# Nanobody mutations at an interface with ribosomal protein uL29

The target is large ribosomal subunit protein uL29 from Planctomycetota: MTSLTELHEMSDEQLDATAKEAAETLFRLRFQSQSERLNTPSEIRKNRRLIARVKTIQTQRERAAQNA

The starting binder is a 126-residue nanobody (VHH): EVQLVESGGGVVQPGGSLRLSCAASGFTFSKYLMYWYRQAAGIERELIASIQPNGWALYVDSVKGRFTISRDNSENTMYLQMNSLRAEDTGLYYCARGMYDDDDFDRRLGPSSLYWGQGTLVTVSS

Predicted starting complex, target first:
Amino acid sequence: MTSLTELHEMSDEQLDATAKEAAETLFRLRFQSQSERLNTPSEIRKNRRLIARVKTIQTQRERAAQNA
Amino acid sequence: EVQLVESGGGVVQPGGSLRLSCAASGFTFSKYLMYWYRQAAGIERELIASIQPNGWALYVDSVKGRFTISRDNSENTMYLQMNSLRAEDTGLYYCARGMYDDDDFDRRLGPSSLYWGQGTLVTVSS
């Protein structure tokens, strides 16, 4: 799991790419689960948390830019 | 209450095109991941495409290059443009609202984790 420290060091473009990759992973898992039984609840949780953390950081950066 | 209403289904020849619409109400449409699924006779519903709030789209291999998912957040509507239709595309097409946040993070990725529309029928016949 990408650490919170690593996320804070990322550029805006890197954060977008990280969230996109996590969303692609969740889409793939949802597709695969249709045709076979998957035991992936921790992978689902990890990717959802990663997206949420990225969105939190993006909101913090937007607030900081507005206050500057 | 969440409502999703699909429309635009019909009968078309192979190689033809259709545009499906999904009108959404009862939630903040612009904040949700949305899906299109389809169901042919004798088969479970299958995921075919997803679209993020910002317009990022993902597709399964069987429809890539032929189908385009889009959304208009100001009209609370999602679309599926289907080109180069084939007989195997025949089925009921459903829009579905994705999960929001962690309130469902420990559940399976099955249909019970989504809110569903009623479906619109697409028939591709020669």

The site is a helical surface mixing aromatic and charged side chains. Binder residues L47, S50, L58 and V60 gather around target F27, with L47 and V60 also covering target F31. Binder W56 lies against target D16 and K20, binder Y35 hydrogen-bonds to target R30, and CDR3 reaches target R30, I44 and R48.

All structures and outcomes here are computed, so experiments might tell a different story. Numbering runs sequentially along each chain and follows no antibody scheme. Each mutant is built on and compared with the current lead, initially the starting binder.

## 1. L58F

In the L58F mutant, predicted binding is far stronger than in the starting design. Leucine at this CDR2 position contacts target E24 and F27; phenylalanine keeps both and extends to K20 and A23. The larger, flat ring probably covers the helix better and suits its aromatic neighbour. Binder framework residue R45 also gains a backbone hydrogen bond to target Q34. This mutant becomes the current lead.

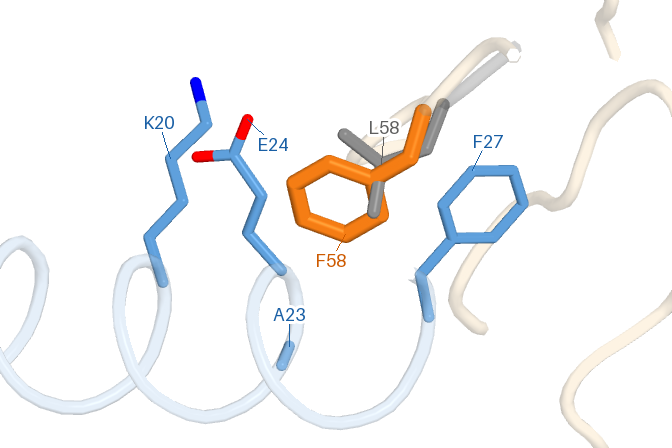
L58F beside target K20, A23, E24 and F27, with the old side chain gray, the new one orange and target residues blue. Here and below, any dashes link polar atoms that lie close in one sampled model; only those that persist from model to model count as bonds in the text.

## 2. F58L, F105Y, R108Y, S113E

The F58L, F105Y, R108Y, S113E mutant is predicted to bind far worse, and it has no reliable pose. Reversing the previous mutation is a likely cost. Binder S113 also hydrogen-bonds to target R30 in the current lead, but the separate effects cannot be untangled. None of these mutations is kept.

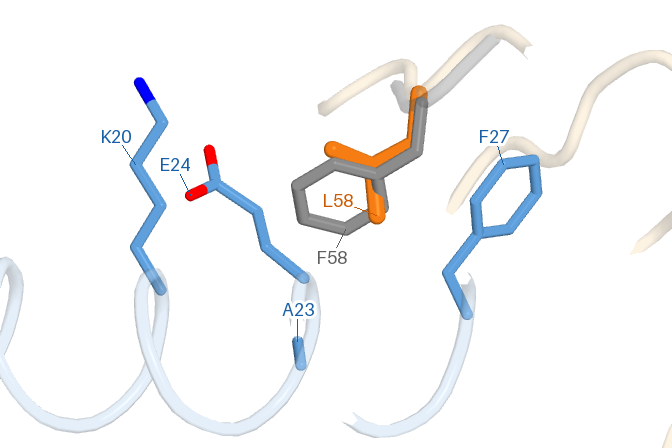
F58L with target K20, A23, E24 and F27.

## 3. F58Y, F105W, R108M, L109W

With F58Y, F105W, R108M and L109W, the modelled grip is far weaker, and the binder's placement becomes uncertain. In the current lead, CDR3 residue L109 nestles against target L29, R30 and I44, while F105 meets target R45. Tryptophans may be too bulky there, though the hydroxyl added at position 58 could also matter. The lead is unchanged.

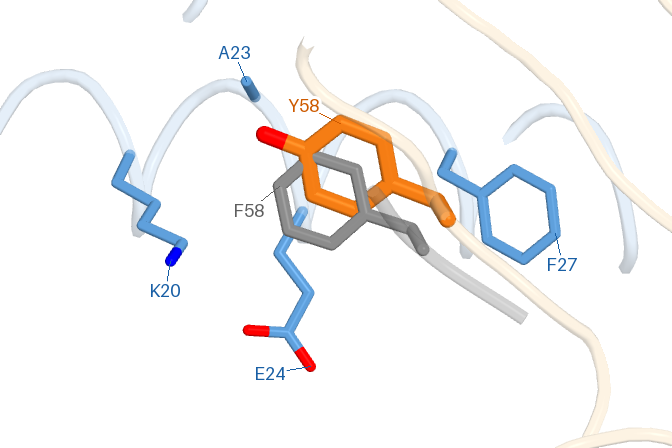
F58Y beside target K20, A23, E24 and F27.

## 4. Q52I, W56E, F105K, G110Q

With Q52I, W56E, F105K and G110Q, the binder is expected to bind far less avidly. No dependable complex emerges, and the set is dropped. Binder W56 had covered target D16, A19 and K20, and F105 had rested on target R45. Both rings give way to charged side chains, plausibly losing packing while putting glutamate near an aspartate and lysine near arginines.

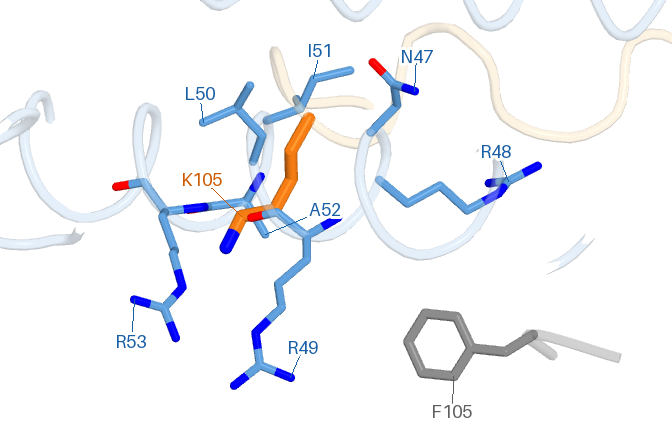
F105K in an overlay with target residues including R48, R49, A52 and R53.

## 5. W56R, F58Y, Y59F, D103G

Under W56R, F58Y, Y59F and D103G, the computed interaction is strongly disfavoured. Binder Y59 and D103 only graze target F27 and R48, respectively, so suspicion falls more on W56 and F58, which lie along the helix around target K20. Without a trustworthy pose, that remains a guess. The current lead stays.

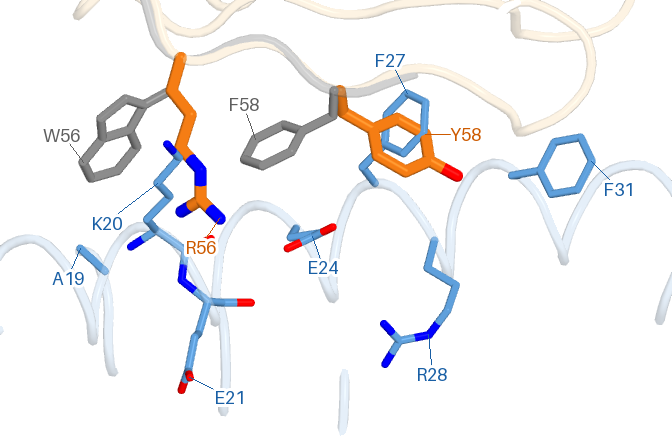
F58Y and W56R in an overlay with target residues including K20, E24 and F27.

## 6. Y35S, F58Y, Y100V, S113F

For Y35S, F58Y, Y100V and S113F, the predicted consequence is a large loss of binding. Binder Y35 and S113 both hydrogen-bond to target R30 in the current lead. Serine is probably too short to stand in for tyrosine, and phenylalanine has no hydroxyl to offer. The mutant cannot be placed well enough to check this, and it is set aside.

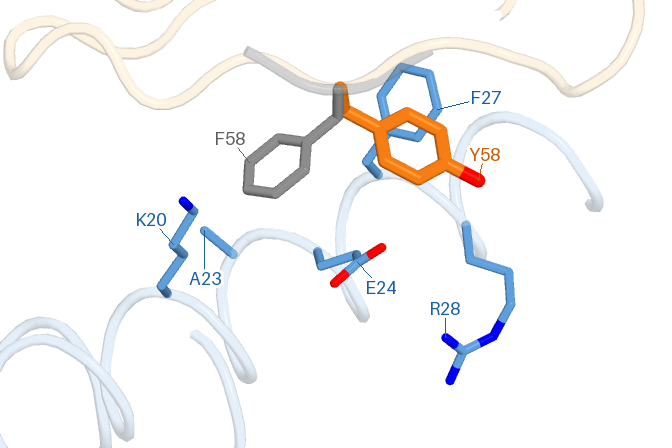
F58Y in an overlay with target K20, A23, E24, F27 and R28.

## 7. S50F, W56Y, R108E, G110Y

In the S50F, W56Y, R108E, G110Y mutant, modelled binding is far weaker than in the current lead. Binder S50 sits against target F27, and G110 brushes target R30, so rings replacing these small residues could crowd the interface. Shrinking W56 might also cost packing. The bound arrangement is unresolved, and nothing carries forward.

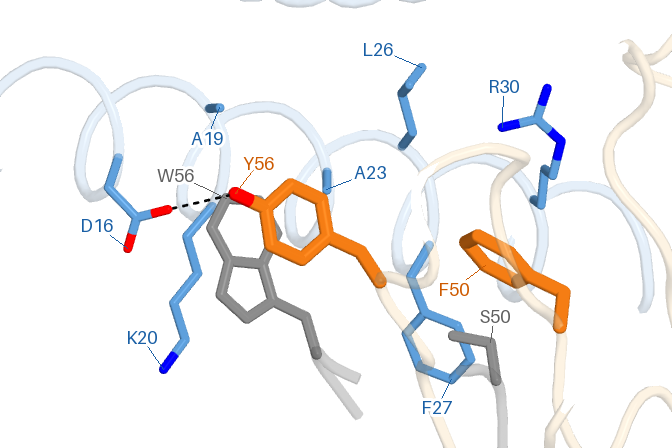
W56Y and S50F with target residues including D16, K20, F27 and R30.

## 8. S50I

The S50I mutant is predicted to bind far worse. Isoleucine at this CDR2 position still touches target F27, but the binder shifts. Its L47 leaves target F27, F58 leaves target K20, and binder R45 loses the backbone hydrogen bond to target Q34. A new contact between binder F105 and target L26 does not compensate. There seems to be too little room for a branched side chain, so serine stays.

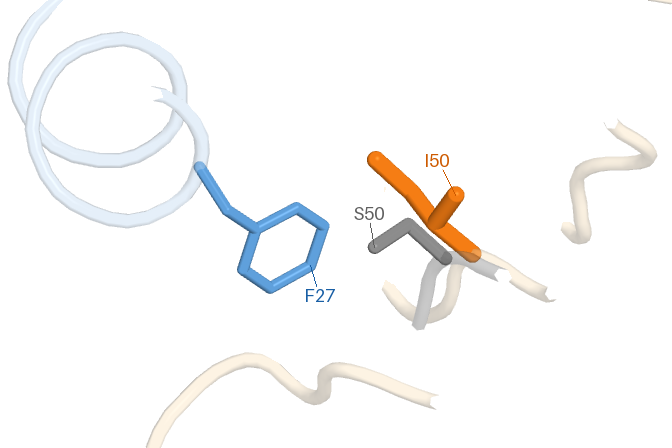
S50I next to target F27.

## 9. N54K

With N54K, the modelled grip is about the same. Asparagine at this CDR2 position has no consistent partner, while the longer lysine just reaches target D16 and Q58. Binder Q52 also settles against target A23. These additions are apparently too marginal to matter, and the current lead keeps N54.

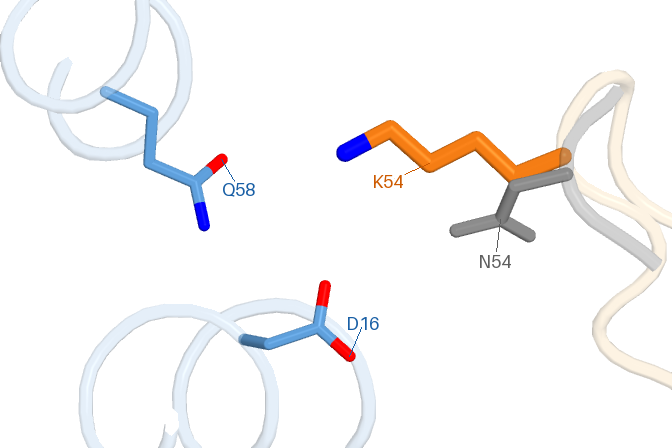
N54K near target D16 and Q58.

## 10. Y35Q

With Y35Q, the binder is expected to bind far less avidly. The CDR1 tyrosine both lies against target R30 and hydrogen-bonds to it, whereas glutamine hardly reaches it. Binder F105 picks up contact with that arginine without rescuing the result. Polarity alone seems insufficient; the ring's reach and flat surface probably count too. Y35 is retained.

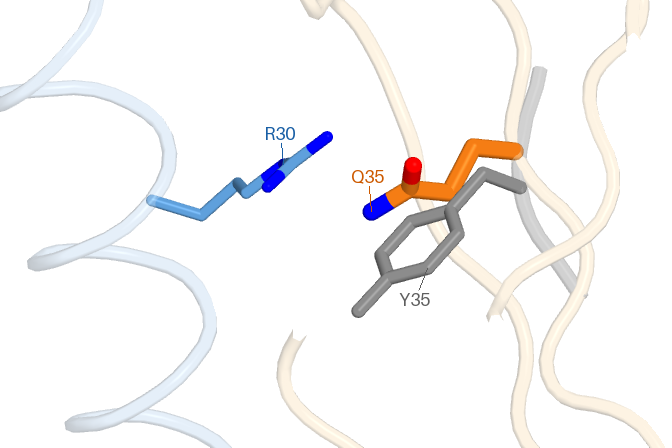
Y35Q beside target R30.

## 11. F58V

Under F58V, the computed interaction is strongly disfavoured, leaving no convincing pose. Short, branched valine presumably cannot span target K20, A23, E24 and F27 as the ring does. Together with the leucine comparison, this single mutation argues that hydrophobicity needs the appropriate size and shape here. F58 remains.

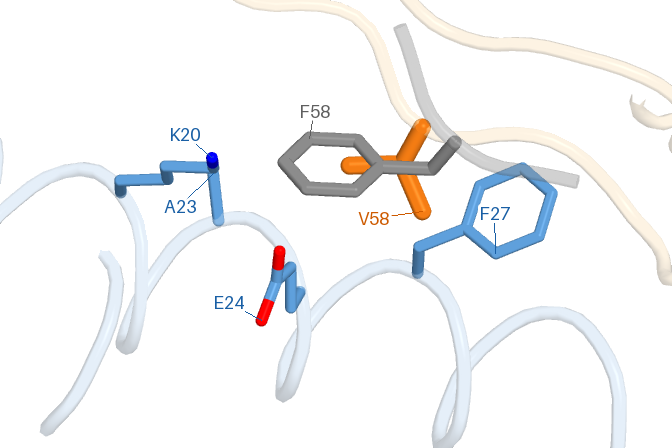
F58V with target K20, A23, E24 and F27.

## 12. D102V, F105Y, R108Y, L109I

For D102V, F105Y, R108Y and L109I, the predicted result is a large loss in complex formation. All lie in CDR3. In the current lead, D102 makes a backbone hydrogen bond to target R48, and L109 contacts target L29, R30 and I44. Removing an acid near arginines or reshaping the loop could hurt, but the mutant's geometry is too uncertain to tell. The lead stands.

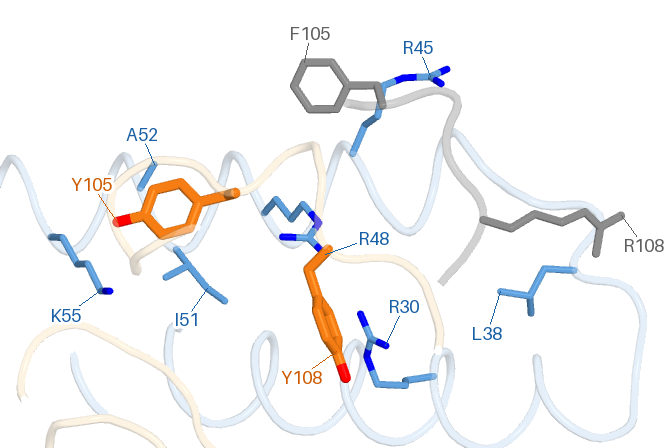
F105Y and R108Y in an overlay with target residues including R30, R45 and R48.

## 13. S50G, F58Y, Y59R, F105Y

In the S50G, F58Y, Y59R, F105Y mutant, computed binding is far weaker, with no settled pose, so the set is discarded. Binder positions 50, 58 and 59 all border target F27, and changing them together may disrupt that patch. Every mutant containing F58Y fares badly, but tyrosine is never tested alone and cannot be assigned the blame.

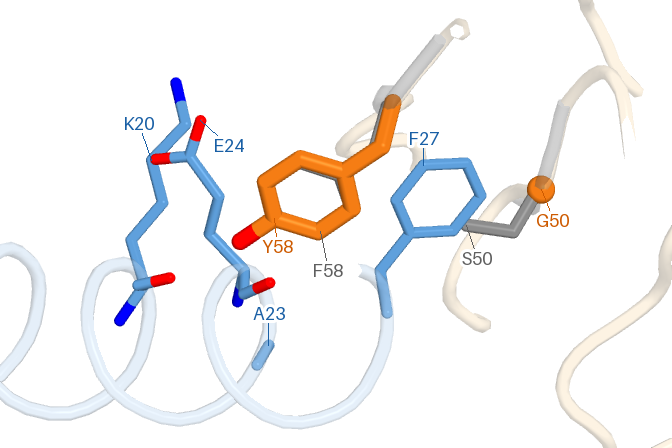
F58Y and S50G in an overlay with target K20, A23, E24 and F27.

## 14. G98D

The G98D mutant is predicted to bind better. Glycine at this CDR3 position makes no lasting contact, while aspartate forms salt bridges with target R30 and R48. Binder Q52, Y100 and L109 gain contacts with target A23, R48 and S33, respectively. Binder R45 loses its backbone hydrogen bond to target Q34, and F58 loses target K20, but the charge pairing probably outweighs this. The current lead now carries L58F and G98D.

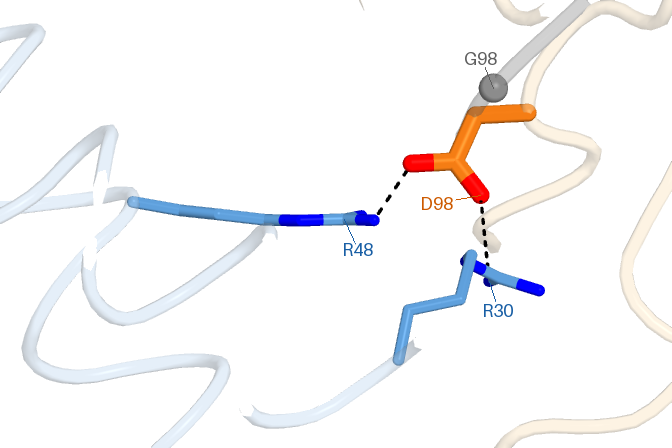
G98D in an overlay with target R30 and R48.

## 15. N54K

With N54K on this lead, the modelled grip is again about the same. Where asparagine had no steady partner, lysine now forms a salt bridge with target D16 and a hydrogen bond to Q58. Meanwhile, binder Y100 leaves target R48, and L109 loses a backbone hydrogen bond to target S33. Those losses, or the cost of stripping water from charged groups, may cancel the gain. The lead is unchanged.

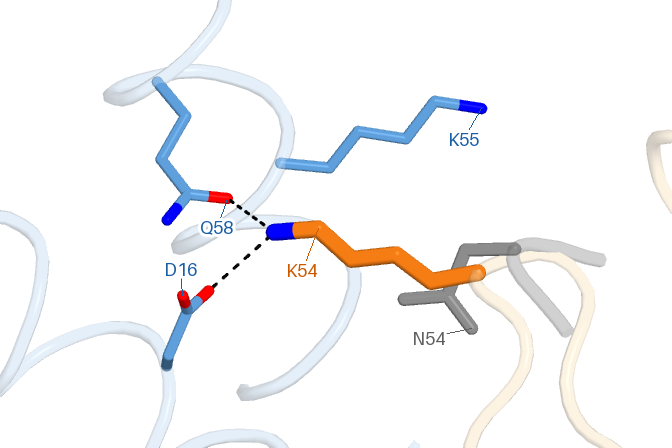
N54K with target D16, K55 and Q58.

## 16. N54K, M99E, D102P, R107F

With N54K, M99E, D102P and R107F, the binder is expected to bind more avidly. In CDR3, neither M99 nor R107 had a stable contact. Now E99 forms salt bridges with target R30 and R48, and F107 lies against target R45 and R48. Binder K54 again engages target D16 and Q58, while proline gives up D102's faint contact with target R45. Binder R45 regains its backbone hydrogen bond to target Q34, and L109 withdraws from target R30 and S33.

Adding an acid and replacing a positive charge with a ring both plausibly suit this arginine-rich patch, though no single mutation can take the credit. All four are kept.

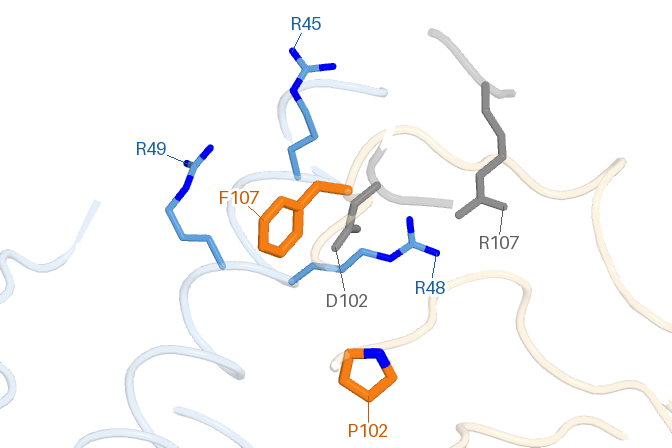
R107F and D102P in an overlay with target R45, R48 and R49.

## What this target wants from a binder

Mutant 16 is the best overall, carrying N54K, L58F, G98D, M99E, D102P and R107F. It is predicted to bind far better than the start, with moderate confidence in the modelled interface.

Its sequence is: EVQLVESGGGVVQPGGSLRLSCAASGFTFSKYLMYWYRQAAGIERELIASIQPKGWAFYVDSVKGRFTISRDNSENTMYLQMNSLRAEDTGLYYCARDEYDPDDFDFRLGPSSLYWGQGTLVTVSS

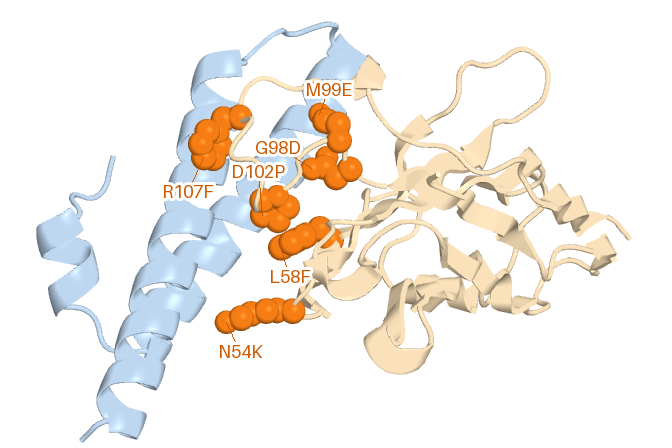
The whole final complex, with the target pale blue, the binder pale orange and side chains that differ from the start as orange spheres.

The predictions favor close packing around target F27 and F31: phenylalanine at binder position 58, a small serine at 50, and hydrophobic framework residues L47 and V60. Binder W56 extends that cover toward target K20, although its contribution is never isolated.

Around target R30 and R48, they favor tyrosine at binder position 35 and aspartate at 98. Glutamate at 99 and phenylalanine at 107 fit the same chemistry, but are supported only as part of a group. Lysine at 54 is tolerated, with no clear benefit alone despite its polar contacts.

The predictions argue against smaller aliphatic residues at 58, branched bulk at 50 and glutamine at 35. Combinations that replace several established contact residues at once also fare poorly, so the safer pattern is to preserve the aromatic contacts and add complementary charge from CDR3 positions that are not yet engaged.